A binder for this site had to cover exposed aromatic and aliphatic side chains, spread over helices and loops, while accommodating the charges and backbone groups among them. The target was a bacterial bifunctional deaminase-reductase C-terminal domain-containing protein from Bacteroidota, possibly a single domain of it.

Target sequence: MGKVFLSITMSLDGFTAGQAITQENPLGLNGQLLHKWLFANKQKEDEEIASDMFKNCGAVILGSRTYITAIDGVWKSQSPFPVPALILSSKKMNVIKGFTVVNDGIKTALSQARSIAKKKDILVMGGASVAQQFLQADLLDEIHIHIAPILLGSGTRLFEKENNKINELTKIKVIETPGATHLFLKPGNR

The starting design was a helical minibinder of 63 residues: MKEEEIRKEIREIFKKHGKENTSLFKELMSTSLENLRFYLFLYFSGENRKIMEEVVDVFEKYS

Computed backbone of the complex, before any changes:
Amino acid sequence: MGKVFLSITMSLDGFTAGQAITQENPLGLNGQLLHKWLFANKQKEDEEIASDMFKNCGAVILGSRTYITAIDGVWKSQSPFPVPALILSSKKMNVIKGFTVVNDGIKTALSQARSIAKKKDILVMGGASVAQQFLQADLLDEIHIHIAPILLGSGTRLFEKENNKINELTKIKVIETPGATHLFLKPGNR
Amino acid sequence: MKEEEIRKEIREIFKKHGKENTSLFKELMSTSLENLRFYLFLYFSGENRKIMEEVVDVFEKYS
């Protein structure tokens, strides 16, 4: 059975998007700078990390805001994912070919993703809400955090306080590049 | 090959806007086409939105 893993980028101070998300700034003020490791000054290691997300991936789960932002930008007519993608949404929505909407929560989405992926891995992408739900439900086998060297100061937090609970993580590896510190983690006691 | 044609069109877009010598152009041209096609929306800002929409049109043409 494949791994369920999160891959998500955040600022050094823990934000996945800046303030004031708009059509013009879909990741908020200065939020576009988070993903420079995918574009500017990238190294071979950054490229390998980006491609490795899909190497043994059989299905993708992502949030509705991520989908809406992407479709408004670049995914207009065709999914760029090499595998089926499930959109976690509390509301019904029309989607392009390659996507399916799941309205019944993360456990339903994960169950459908496992059926699609069979023995392959399941990639959980952003945004913060989807990531937080999977973290809180303890449904992730691995957590891959790409830390951009930027302080956003405000915006959408990836990690929210949760009843003063302490969640220890085991470090699998760290890869340092000019564009990001890539942390590969798993839940403790696993 | 489609990649060379796509890169050529992106260069012409930046040339038309007088931005061929910008860090944005260099960043995009050093980026794999797979990442551009997939992740470009993550790099949009109000400052670059107009030129990025033209780049997206190139990917639509070759999709």

All structures and outcomes here came from computational predictions of the interface, and none was measured. Each mutant was made from the parent, the best binder so far, and compared with it.

The first mutant combined p.Arg37Lys and p.Phe38Tyr in helix 3 and was predicted to bind more weakly. Binder Arg37 had only grazed target Val74 and Trp75, whereas Phe38 had nestled among target Phe54, Trp75, Pro80 and Phe81. A hydroxyl may have suited that nonpolar cluster poorly, but the mutant could not be placed reliably, and neither edit could be blamed alone.

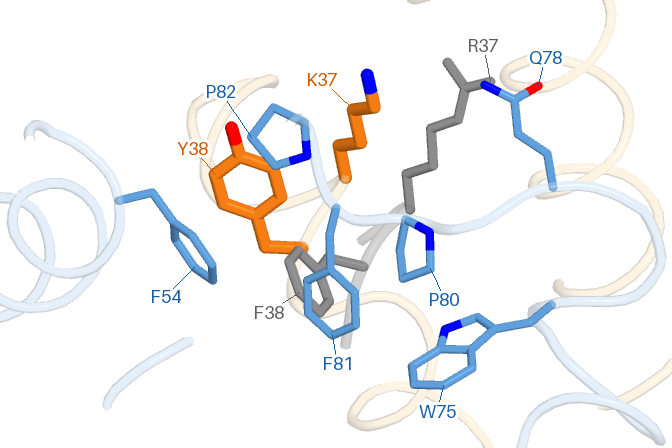
Edits p.Arg37Lys and p.Phe38Tyr near target Phe54, Trp75, Pro80 and Phe81, with old side chains gray, new ones orange and target residues blue. In every panel, a dashed line is a polar contact in that particular model; the text counts only contacts that most of the models share.

With p.Phe38Ala alone, the modelled interface deteriorated, and the binder's position became uncertain. A methyl group presumably could not fill the space that the phenyl ring had occupied among the target's aromatics.

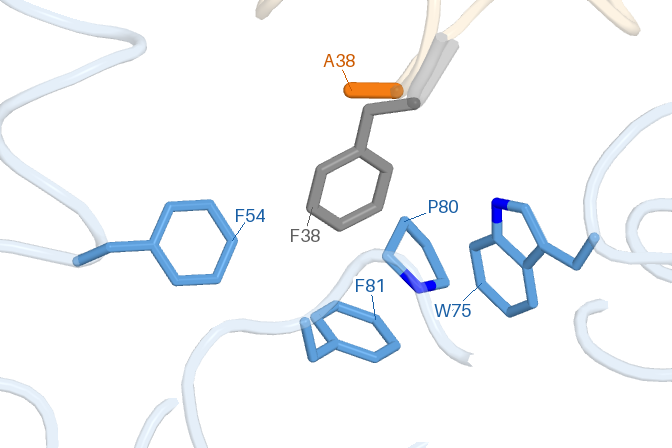
Edit p.Phe38Ala, overlaid on the parent's pose, with target Phe54, Trp75, Pro80 and Phe81.

The helix 3 pair p.Asn35His and p.Phe41Leu was expected to hurt. Binder Asn35 had hydrogen-bonded to the backbone of target Leu38, and Phe41 had rested against target Thr69, Ala70, Val74 and Trp75. Altered hydrogen-bond geometry or the loss of a broad ring could have been responsible, but no dependable complex emerged to distinguish them.

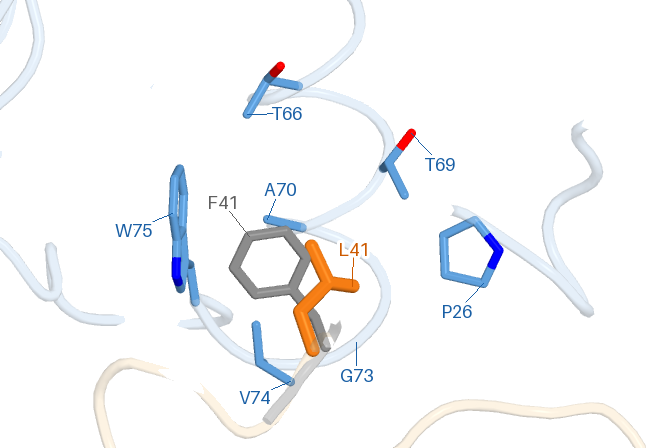
Edit p.Phe41Leu beside target Thr69, Ala70, Val74 and Trp75.

In the loop after helix 3, p.Ser45Pro was predicted to be tolerated, with little net change. The serine had touched target Gln32, while proline only brushed target Glu24 in a shifted pose. Binder Ser30 and Thr31 gained hydrogen bonds to target Lys42, perhaps offsetting losses that included the salt bridge from binder Glu27 to target Lys36. The parent was retained.

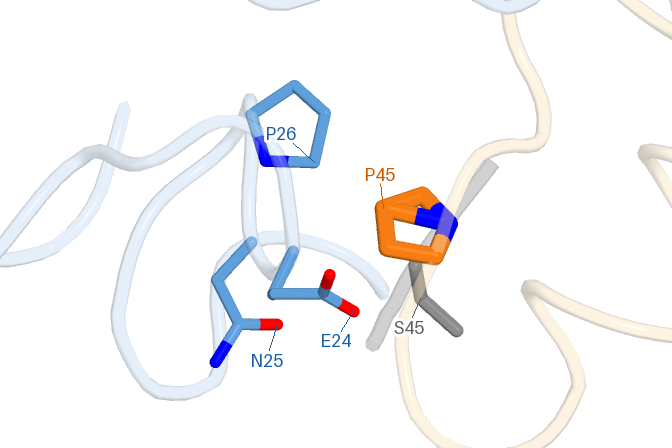
Edit p.Ser45Pro, with the parent overlaid on the new pose, near target Glu24, Asn25 and Pro26.

The edit p.Leu42Glu was predicted to be damaging. This helix 3 leucine had lain against target Leu27 and His35. The mutant gave no trustworthy pose, but a likely cost was stripping water from a carboxylate where a hydrocarbon had fitted.

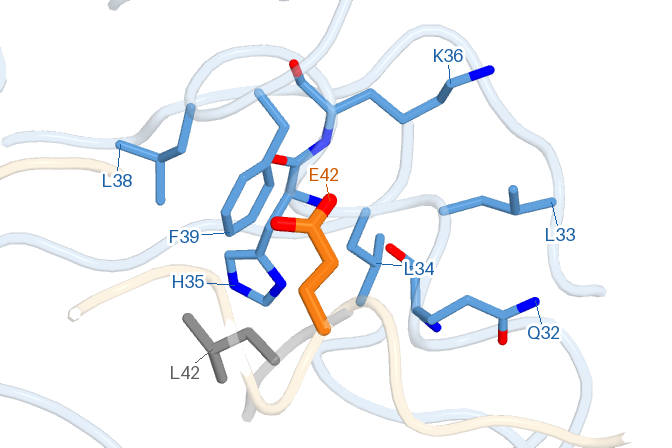
Edit p.Leu42Glu, overlaid on the parent's pose, near target His35, Leu38 and Phe39.

A mutant carrying p.Leu36Glu was predicted to bind more weakly. Binder Leu36, also in helix 3, had contacted target Phe39, and glutamate was plausibly a poor partner for that ring. Its own contacts could not be assigned with confidence.

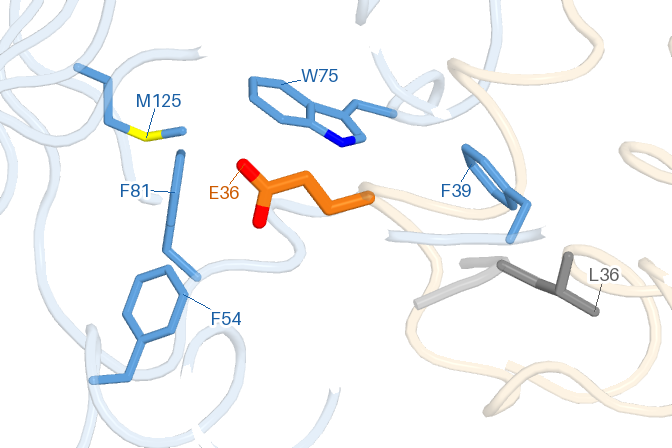
Edit p.Leu36Glu, overlaid on the parent's pose, with target Phe39, Phe54 and Trp75.

When p.Glu27Ser and p.Phe44Leu were made together, the modelled interface improved greatly. In helix 2, binder Glu27 had formed a salt bridge with target Lys36 and touched Ala40; serine instead lay against target Phe39 and hydrogen-bonded to its backbone. At loop position 44, phenylalanine had met target Pro26 and Gly73, whereas leucine met Val74.

Elsewhere, binder Asn35 exchanged its hydrogen bond to target Leu38 for one to Ser51, and binder Arg37 settled against target Trp75 and Pro80. Binder Thr31 and Leu36 lost their packing with target Phe39. The smaller side chains may have let the binder seat itself better, though their contributions could not be separated. This mutant became the parent.

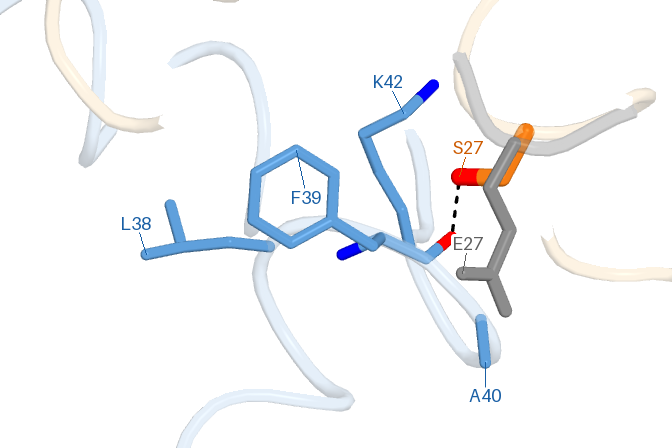
Edit p.Glu27Ser, with the previous parent overlaid on the new pose, beside target Phe39, Ala40 and Lys42.

The edit p.Thr31Glu, in the loop before helix 3, was expected to hurt badly. Threonine had made only glancing contact with target Leu38, Lys42 and Glu47. Glutamate formed a salt bridge with that lysine but also came close to the negative charge of target Glu47. Repulsion probably outweighed the new pairing, a reminder that a charge feels all of its neighbours.

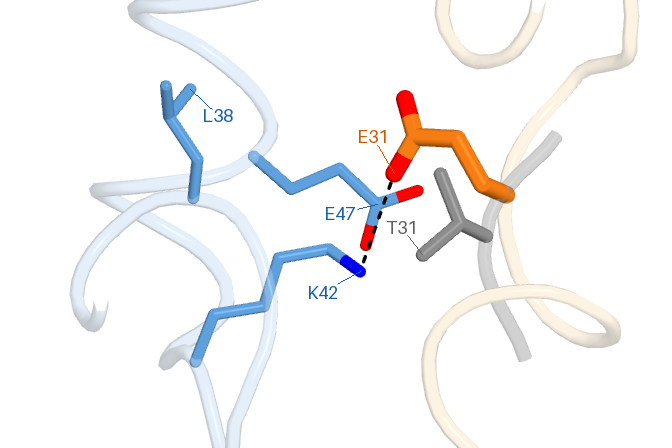
Edit p.Thr31Glu among target Leu38, Lys42 and Glu47.

In helix 4, p.Met52Val was predicted to be advantageous. Neither side chain touched the target consistently, so direct contacts did not explain the result. The effect may have passed through helix 3, where binder Arg37 gained a hydrogen bond to the backbone of target Ser79, Phe41 reached target Thr66, and the Leu42 backbone bonded to target His35. The edit was carried forward.

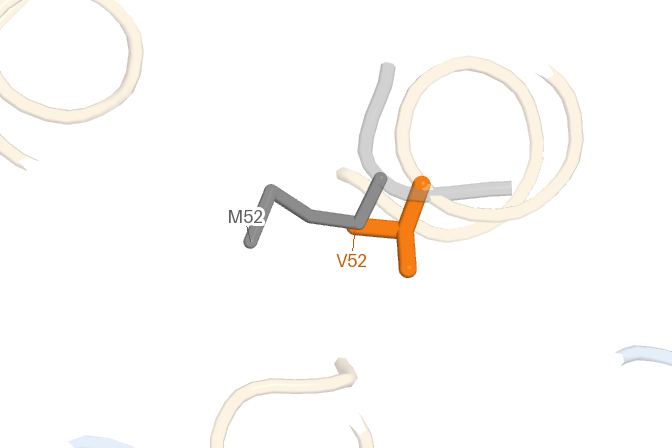
Edit p.Met52Val, with no target residue near enough to draw.

With p.Glu60Tyr, the binder was predicted to bind much more weakly. From helix 4, the glutamate had lain along target Trp75, Lys76 and Ser77, hydrogen-bonding to the backbone of the latter two and to the serine side chain. Tyrosine kept contact with target Lys76 and bonded to the Trp75 backbone, while binder Arg37 lost its hold on target Trp75 and Ser79. The bulky phenol apparently could not reproduce the carboxylate's polar network, and new packing elsewhere did not compensate.

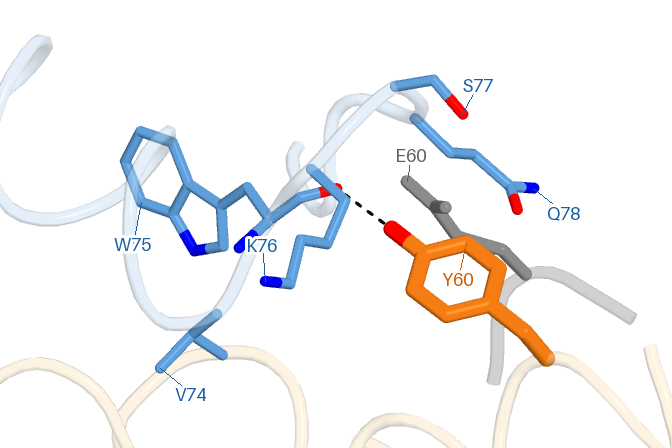
Edit p.Glu60Tyr alongside target Trp75, Lys76 and Ser77.

The helix 3 mutant p.Tyr43Ala was predicted to bind more tightly. Tyrosine had touched target His35 and Phe39, and alanine kept only the Phe39 contact. The contacts offered no clear reason for the gain, although the large ring may have crowded this spot. Ala43 became part of the parent.

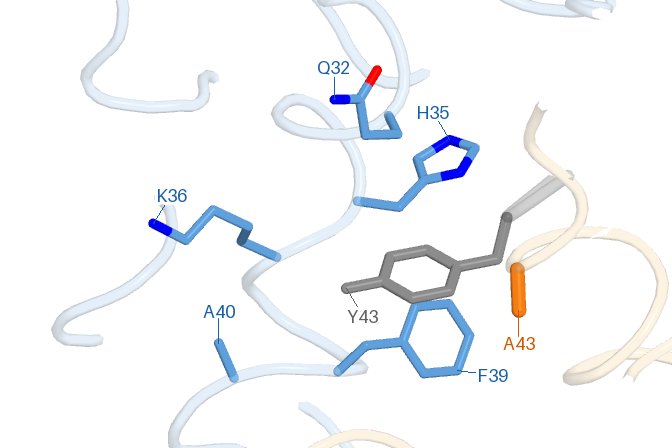
Edit p.Tyr43Ala near target His35, Lys36 and Phe39.

Combining p.Arg37Tyr with p.Val56Met made the modelled interface deteriorate sharply. Tyrosine kept the arginine's contact with target Pro80 and bonded to Gln78, but gave up target Trp75 and the Ser79 backbone. In helix 4, valine had touched target Val74 and Trp75, whereas methionine touched only the tryptophan. The hydrogen bond from binder Asn35 to target Ser51 also disappeared, suggesting a wider disturbance that either edit could have caused.

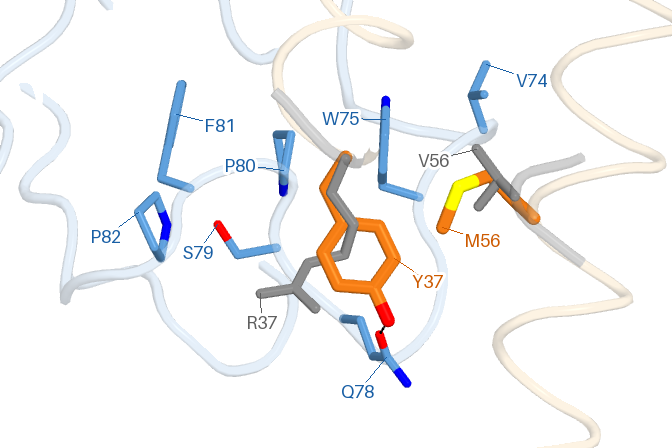
Edits p.Arg37Tyr and p.Val56Met with target Val74, Trp75, Gln78, Ser79 and Pro80.

The edit p.Tyr39Trp was predicted to be damaging. This helix 3 tyrosine had sat against target Leu38, Phe39 and Ala50 while hydrogen-bonding to target Glu47. Tryptophan preserved the packing and extended it to target Met53, but lost the hydrogen bond. A well-placed hydroxyl seemed to be worth more than extra ring surface.

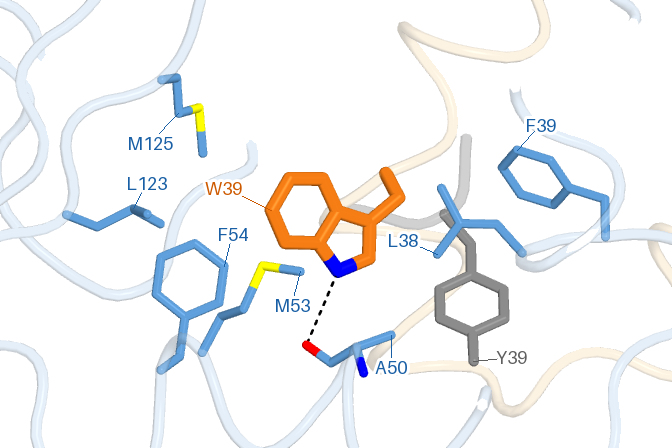
Edit p.Tyr39Trp among target Leu38, Phe39, Ala50 and Met53.

On its own, p.Arg37Gln was expected to hurt severely, and the mutant's placement was unreliable. Arginine had been long enough to lie across target Trp75 and Pro80 while reaching the Ser79 backbone. The shorter, neutral glutamine probably could not do both.

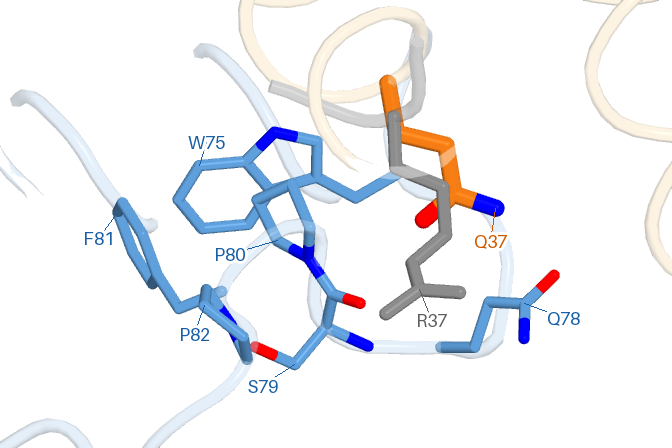
Edit p.Arg37Gln beside target Trp75, Ser79 and Pro80.

In helix 4, p.Phe59Ser left the modelled interface about as good as before. Phenylalanine had bonded to target Gln78 through its backbone, while serine merely skimmed target Trp75. Binder Thr31 and Tyr39 lost their hydrogen bonds to target Glu47 at no evident cost, so those bonds appeared dispensable here, and bulk may also have counted against tryptophan at binder position 39. The parent stayed unchanged.

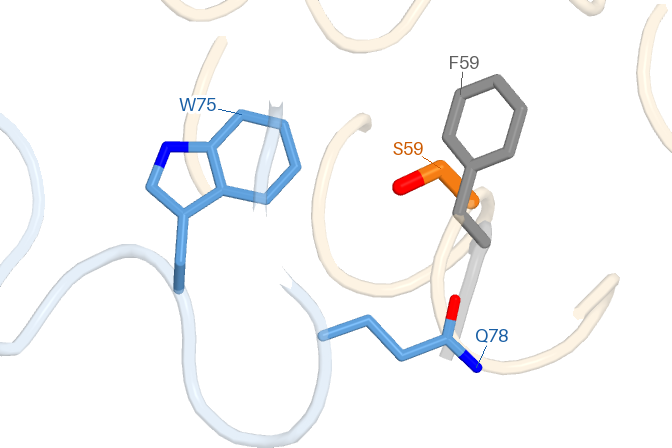
Edit p.Phe59Ser near target Trp75 and Gln78.

The mutant with p.Leu44Pro and p.Val52Ala was predicted to bind far more weakly. In this parent, binder Leu44 had rested on target Pro26 and Ala70; proline met target Phe39 instead. Binder Val52 had grazed target Val74, and alanine made no lasting contact. Binder Phe38 also lost its backbone hydrogen bond to target Pro80, and Ala43 left target Phe39. Proline may have distorted the loop, or alanine may have loosened helix 4, but neither edit was tested alone.

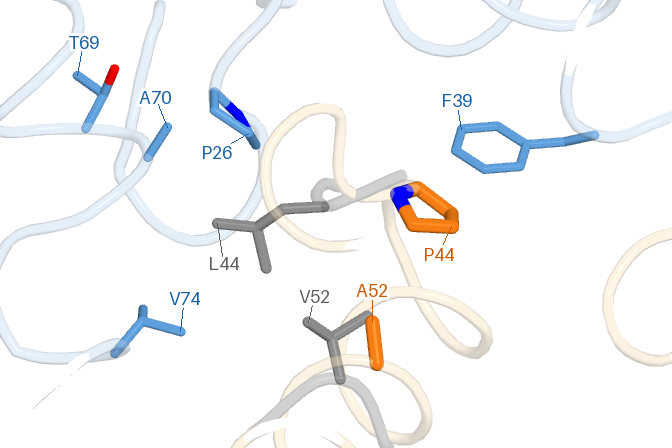
Edits p.Leu44Pro and p.Val52Ala with target Pro26, Phe39, Ala70 and Val74.

The best design overall carried p.Glu27Ser, p.Tyr43Ala, p.Phe44Leu and p.Met52Val. It had a confidently modelled interface and was predicted to bind far more tightly than the start.

Final sequence: MKEEEIRKEIREIFKKHGKENTSLFKSLMSTSLENLRFYLFLALSGENRKIVEEVVDVFEKYS

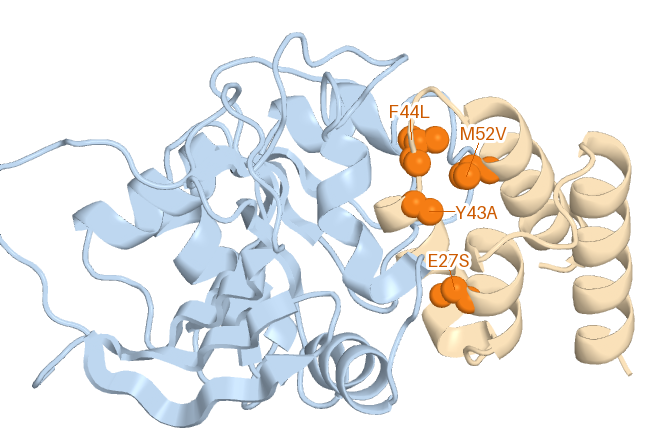
The whole final complex, with the target pale blue, the binder pale orange and side chains that differ from the start as orange spheres.

The predictions favored an interface built around binder helix 3. Phe38 filled the cluster of target Met53, Phe54, Phe81 and Met125, and binder Phe41 covered target Thr66, Ala70, Ile71, Pro80 and Phe81. Around target Phe39, the preferred binder residues were tyrosine at 39, nonpolar leucine at 42 and small alanine at 43. The target loop from Trp75 to Pro80 was best served by binder Arg37 and Glu60, whose polar ends reached its backbone. Serine at binder position 27 and leucine at 44 were favored as a pair, and valine at 52 seemed to help indirectly.

The models disfavored glutamate at binder positions 36 and 42, where leucines had met the target, and at 31, beside target Glu47. They also argued against shrinking binder Phe38, enlarging Tyr39, replacing Arg37, or trading the carboxylate of Glu60 for an aromatic ring.